# Substitutions in a minibinder against a BLUF domain-containing protein

The target was a BLUF domain-containing protein from an unclassified Phenylobacterium.

Target sequence: MSSIRRISYASRLSANSGAVSPDVLRDILDASVRNNAKVGVTGMLLCYRGTFLQILEGADSAVEFIYRRVRTDSRHYNLKTLSDQMVSSLSFPKWAMCGKNVTAADDEILAVLSKRSSFNPFDMTGSDALRLLKTVHGIHVRTAGLEGALRVVEI

Starting binder: MSKRLKEYLKLIDEMGLSKEELRRDKFDYEEDYEELKKNGDYDKKLGLTKEDVLEVIEYIEKKINE

Here is the predicted structure of the unmutated complex.
């Protein structure tokens, strides 16, 4: 029986001057962690060169509540839902939002991205997105020393 | 009250929305209500009837005025 809603989506980071602002990205991540935690939603966010790939997971009504806000958030644009499914288990249960901004210093993640011939979240299926995000999540948690960390989920 | 409606009201409380955020949410639910008046009595994405959506709108209005 499927009781968890999983939405995957792609979008572009907004910028006033056309440049990606690290402060705007940090604000988006901080807000996502706070909001998701309040309503029991979990997820993973990958940002690479201003393009987002994200997954949200949780109860159907909670995910709908969060995603309506995502659709109207002016800090990103060109939102495309890649998949929207009911599933049986969480892929990111410890994280209100695990966020990774990929930079030139992220050798292992960059190697994964280069093997895919081209990174274009807007052309991904939901299963490809999930696979990529699980791989990046594993690398990030390990290399950032976050293994065994517990998220605080407040109802 | 339906279970789904109770879930939405609880979510609104838990988010701790500002008055500006509440007004934006109210506008969105008002658009949902107008669509339901034209095209049916039940919103599959929300899982709410037209009457339920009206109750969400009224709840948000009450919170704006607190």
């Amino acid at each position: 029986m499927s009781s968890i809603r999983r939405i995957s989506y792609a979008s572009r980071l907004s910028a006033n001057s056309g440049a990606v602002s690290p402060d705007v990205l940090r604000d988006i991540l901080d807000a996502s962690v706070r909001n998701n935690a309040k309503v029991g939603v979990t997820g993973m966010l990958l940002c690479y060169r201003g393009t987002f790939l994200q997954i949200l997971e949780g109860a159907d009504s909670a995910v709908e509540f969060i995603y309506r806000r995502v659709r109207t958030d002016s800090r990103h644009y060109n939102l495309k839902t890649l998949s929207d499914q009911m599933v049986s288990s969480l892929s990111f249960p410890k994280w209100a939002m695990c966020g990774k901004n990929v930079t030139a210093a992220d050798d292992e993640i960059l190697a994964v991205l280069s093997k895919r011939s081209s990174f274009n979240p807007f052309d991904m299926t939901g299963s490809d997105a999930l696979r990529l995000l699980k791989t990046v999540h594993g690398i990030h948690v390990r290399t950032a020393g976050l293994e065994g960390a517990l998220r605080v989920v407040e109802i | 009250m339906s279970k789904r409606l109770k879930e939405y009201l609880k979510l609104i409380d838990e988010m701790g929305l500002s008055k500006e955020e509440l007004r934006r949410d109210k506008f969105d639910y008002e658009e949902d209500y107008e669509e339901l008046k034209k095209n049916g009595d039940y919103d599959k994405k929300l899982g709410l009837t037209k009457e339920d959506v009206l109750e969400v709108i009224e709840y948000i209005e009450k919170k704006i005025n607190e």

All structures and binding outcomes here were predicted, with no experimental measurements behind them.

1. The L11F+L46M variant's affinity was estimated to be close to that of the starting design, which remained the baseline. In the binder's first helix, F11 lay against target V39, S61, A62 and F65 as leucine had, suggesting room for a ring. In a binder loop, L46 had rested on target R68, whereas M46 only grazed target E64 and R68.

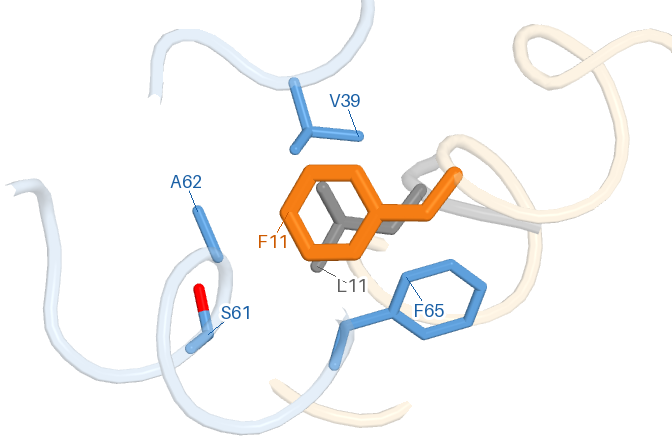
Binder L11F is shown with the old side chain in gray, the new one in orange, and target V39, S61, A62 and F65 in blue. These views use one predicted model apiece and draw its polar contacts as dashes; the description keeps to bonds found in a majority of the models.

2. After E14K+D32E, the binder was predicted to bind tighter, and this variant became the baseline. Binder position 14, in the first helix, still only brushed target K38. In the second helix, position 32 gave up its salt bridge to target R68, but binder D28 formed one, and binder E21 paired with target R69. These pairings may have outweighed binder R24's new proximity to that same positive R69, although neither substitution could be credited alone.

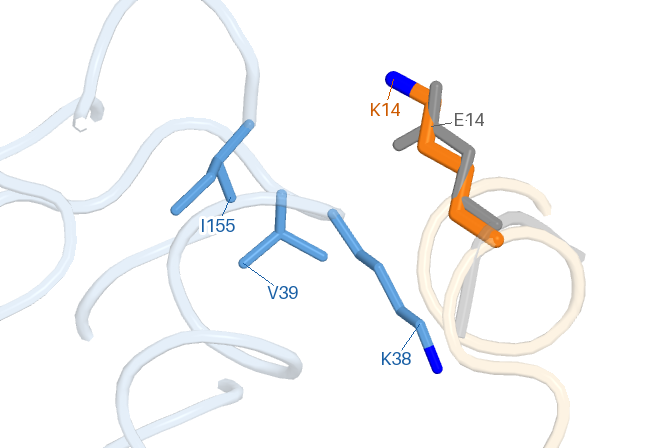
Binder E14K is shown with target K38, V39 and I155.

3. Following Y8S+L46G, the binder was predicted to bind far more weakly. Binder Y8, in the first helix, had covered target S61 and F65, while L46 had leaned on target E64 and R68. The variant could not be placed reliably, perhaps because both replacements removed packing surface.

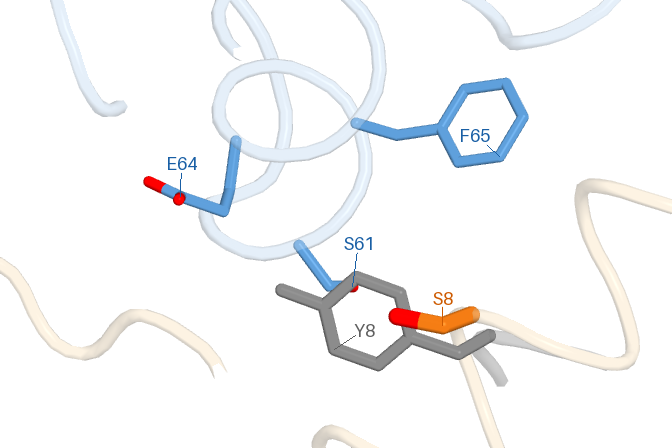
Binder Y8S is shown with target S61, E64 and F65.

4. The E21K variant's affinity was estimated to be far below the baseline's. Reversing this second-helix charge removed a salt bridge to target R69, and the lysine found no lasting partner. Binder M15 also lost target R69, and binder D28 lost target R68, suggesting a disturbance around both arginines.

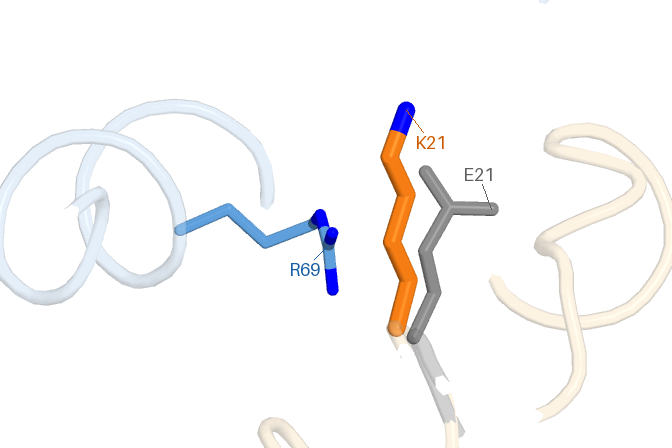
Binder E21K is shown with target R69.

5. After M15I+D25Q, the binder was expected to bind much more loosely. Its first-helix M15 had nestled among target N35, V39, F65 and R69, and its second-helix D25 had formed a salt bridge with that R69. The variant docked differently, with I15 against target I109, V112 and L113, and Q25 hardly engaged. Either substitution might have undermined the original arrangement.

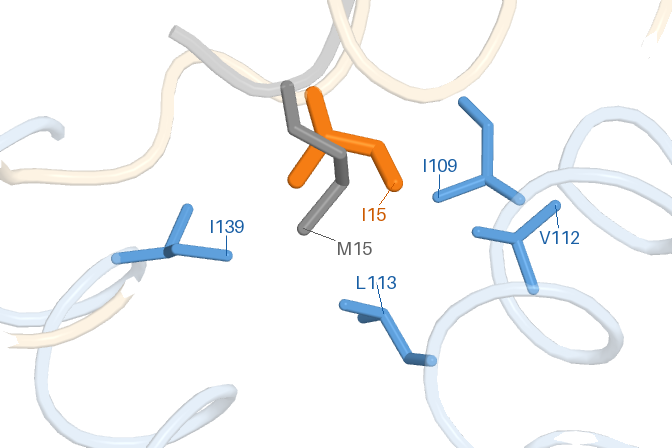
Binder M15I is shown in an overlay of the two designs, with target I109, V112, L113 and I139.

6. Following L17V+D28N, binding was predicted to be far weaker. Binder loop residue L17 had only skimmed target R69, whereas binder D28 had paired with target R68 and rested on T72. Losing the negative charge was a plausible cause, but the variant had no dependable docked structure, and the two effects were not separated.

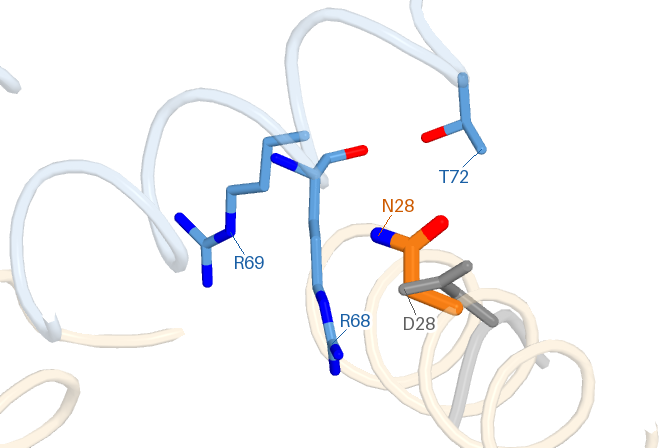
Binder D28N is shown with target R68, R69 and T72.

7. The R24N variant's affinity was estimated to be lower than the baseline's. Binder R24, in the second helix, had sat near target R69, while asparagine made no persistent contact. Relieving repulsion between arginines might have been expected to help, so the contacts did not explain this result.

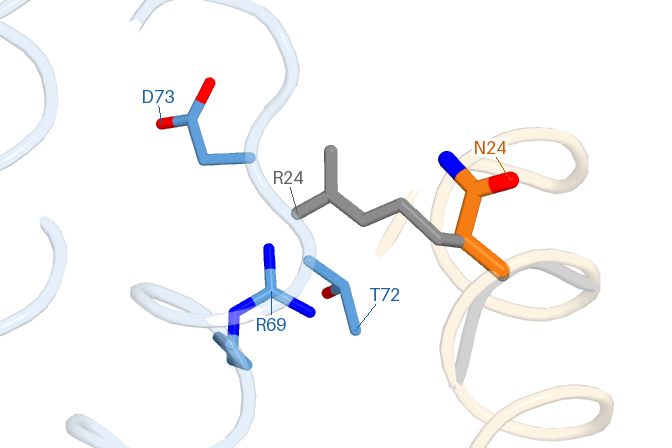
Binder R24N is shown with target R69, T72 and D73.

8. After D25Y, the binder was predicted to bind much more loosely. The tyrosine settled against target F65 and R69, but the aspartate's salt bridge to that arginine was gone. Added nonpolar surface apparently could not replace charge pairing here.

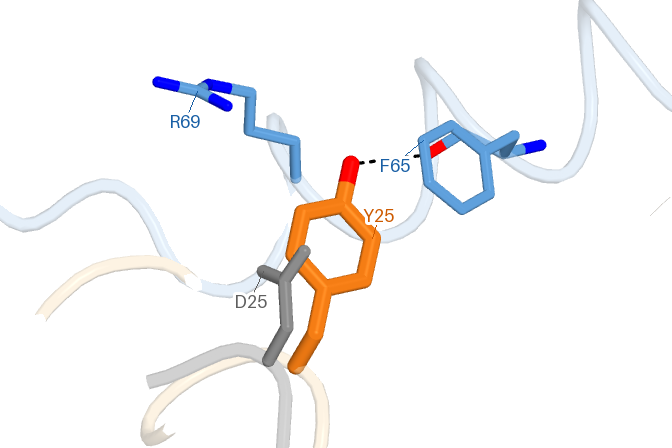
Binder D25Y is shown with target F65 and R69.

9. Following R24S, the binder was expected to bind more weakly. Like asparagine, serine removed the positive charge near target R69 and made no stable contact. Binder D28 also lost its salt bridge to target R68, but that bridge had survived R24N, so it could not account for both results.

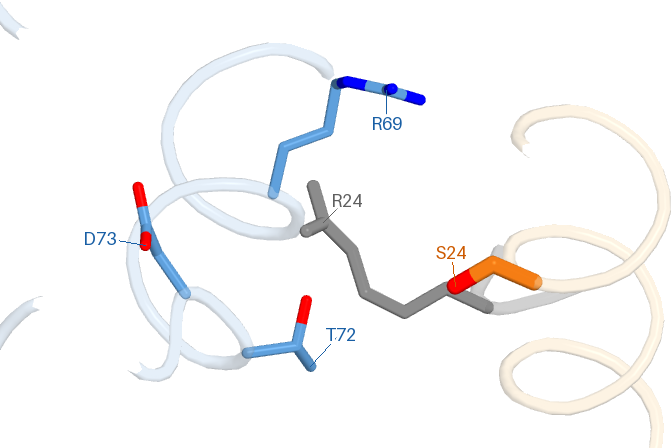
Binder R24S is shown with target R69, T72 and D73.

10. The L11Y variant's affinity was estimated to be higher than the baseline's, and it became the new baseline. Tyrosine kept leucine's contacts with target V39, S61, A62 and F65 while adding hydrogen bonds to S61 and the A62 backbone. Binder R4 and L17 gained packing against target D60 and R69 respectively, although binder M15 lost target V39. Since phenylalanine had brought no predicted gain in step 1, albeit alongside L46M, the hydroxyl probably made the difference.

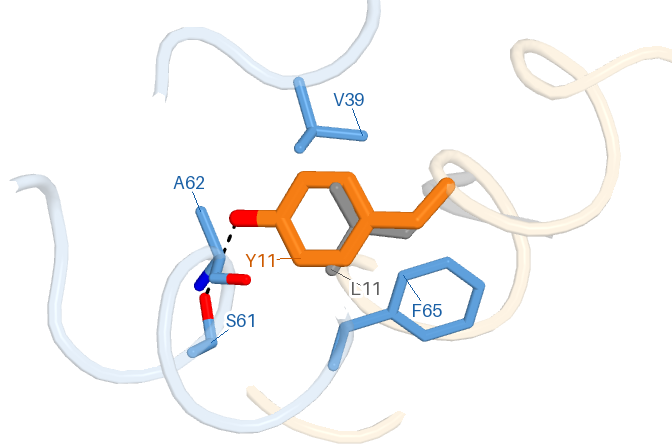
Binder L11Y is shown with target V39, S61, A62 and F65.

11. After D25Y was repeated on this baseline, the binder was again expected to bind far more loosely. The substitution removed the carboxylate that paired with target R69, and this time no trustworthy placement emerged. Binder Y11 apparently could not compensate.

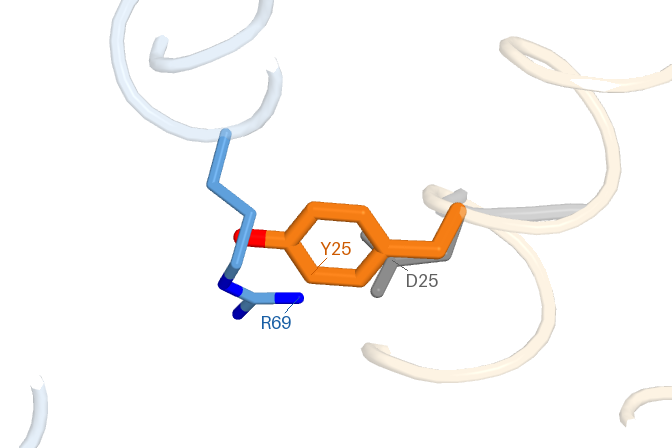
Binder D25Y is shown in an overlay of the two designs, with target R69.

12. Following Y8Q+E32Q, modelled binding was far weaker. Binder position 8 exchanged ring packing against target S61 and F65 for a hydrogen bond to the S61 backbone. Binder E32, which in this baseline formed a salt bridge with target R68, gave way to a neutral hydrogen-bonding partner. Binder R4, L17 and R24 also lost packing. The new hydrogen bonds seemed poor replacements, though this step could not apportion the loss.

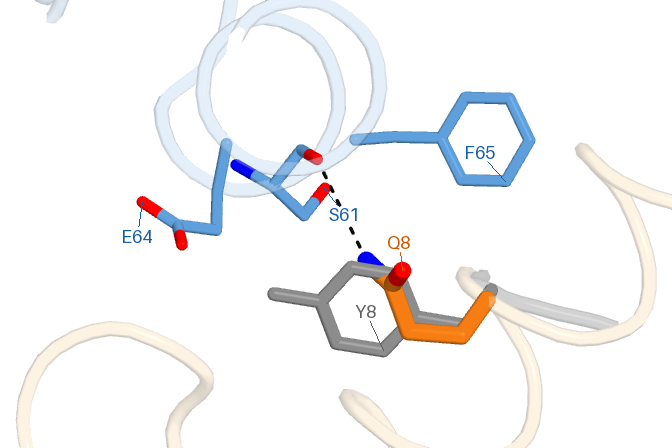
Binder Y8Q is shown with target S61, E64 and F65.

13. The Y11L+K44E variant's affinity was estimated to be below the baseline's. Leucine touched the same target residues as tyrosine but could not supply the hydrogen bonds to S61 and A62. Binder loop position 44 had no consistent target contact with either charge, so undoing step 10 was the likelier cause.

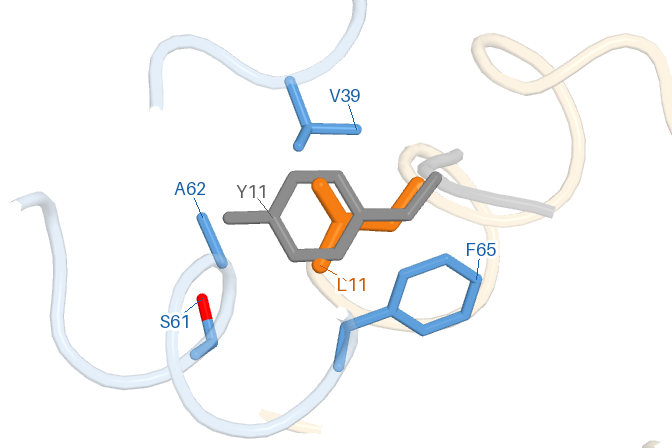
Binder Y11L is shown with target V39, S61, A62 and F65.

14. After Y8Q alone, the binder was predicted to bind much more loosely. Glutamine again reached the backbone of target S61 but gave up the packing against target F65, while binder L17, R24 and D28 lost packing too. This substitution thus sufficed for a large predicted loss, suggesting that the ring helped seat the wider interface.

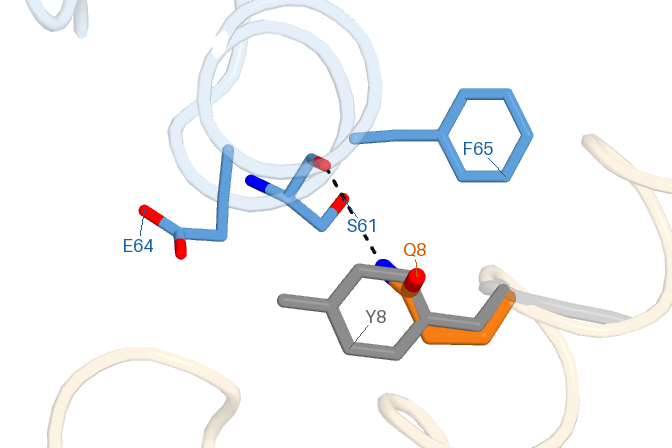
Binder Y8Q is shown with target S61, E64 and F65.

15. Following M15I, the binder was predicted to bind far more weakly. Methionine had fitted against target N35, F65 and R69, with a backbone hydrogen bond to target K38, whereas the variant could not be docked with confidence. Isoleucine is also hydrophobic, but its shorter, branched shape may have lacked the necessary reach, consistent with step 5.

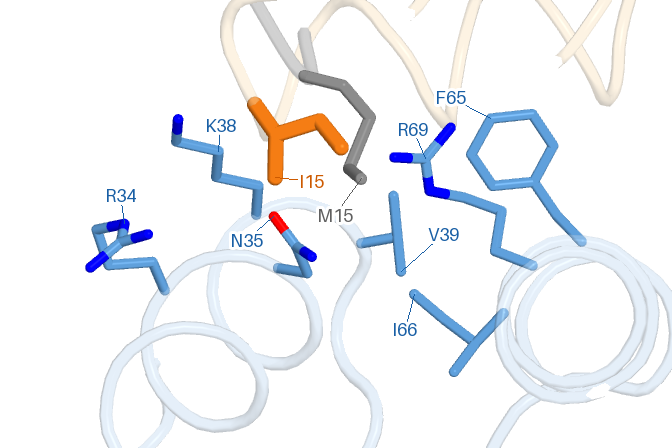
Binder M15I is shown in an overlay of the two designs, with target residues including N35, K38, F65 and R69.

16. The Y11L+D28S variant's affinity was estimated to be lower than the baseline's. Binder position 11 again lost its hydrogen bonds, and binder S28 held target R68 through hydrogen bonding instead of a salt bridge. The return to leucine could have explained the decline by itself, leaving the effect of serine unresolved.

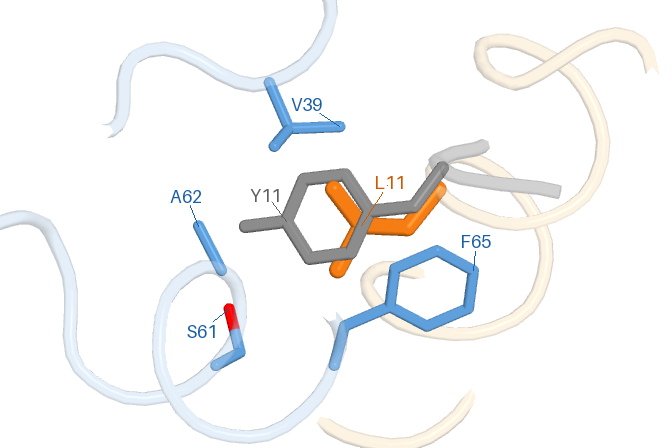
Binder Y11L is shown with target V39, S61, A62 and F65.

The best design overall came from step 10. It carried L11Y+E14K+D32E and was predicted to bind far better than the starting binder, with a confidently modelled interface.

Final binder: MSKRLKEYLKYIDKMGLSKEELRRDKFDYEEEYEELKKNGDYDKKLGLTKEDVLEVIEYIEKKINE

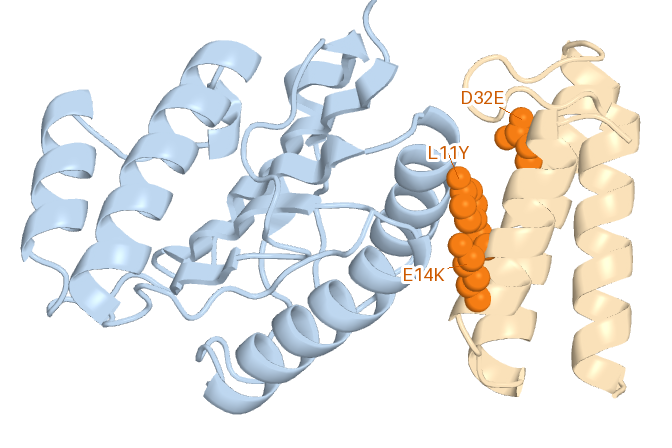
The final complex is shown with the target in pale blue, the binder in pale orange, and the side chains changed by L11Y+E14K+D32E as orange spheres.

The predictions favored a binder whose first helix covered the surface around target F65 with large side chains: an aromatic ring at 8, a tyrosine at 11 able to hydrogen-bond to target S61 and A62, and a long, flexible methionine at 15. On the binder's second helix, they favored acids at 21 and 25 facing target R69. Acids at binder 28 and 32 paired with target R68, although neither position was changed alone. Arginine was preferred at binder 24, for reasons that remained unclear.

By the same predictions, the binder changes to avoid were glutamine at 8, a return to leucine at 11, isoleucine at 15, charge reversal at 21, small polar residues at 24, and aromatic bulk in place of the charge at 25.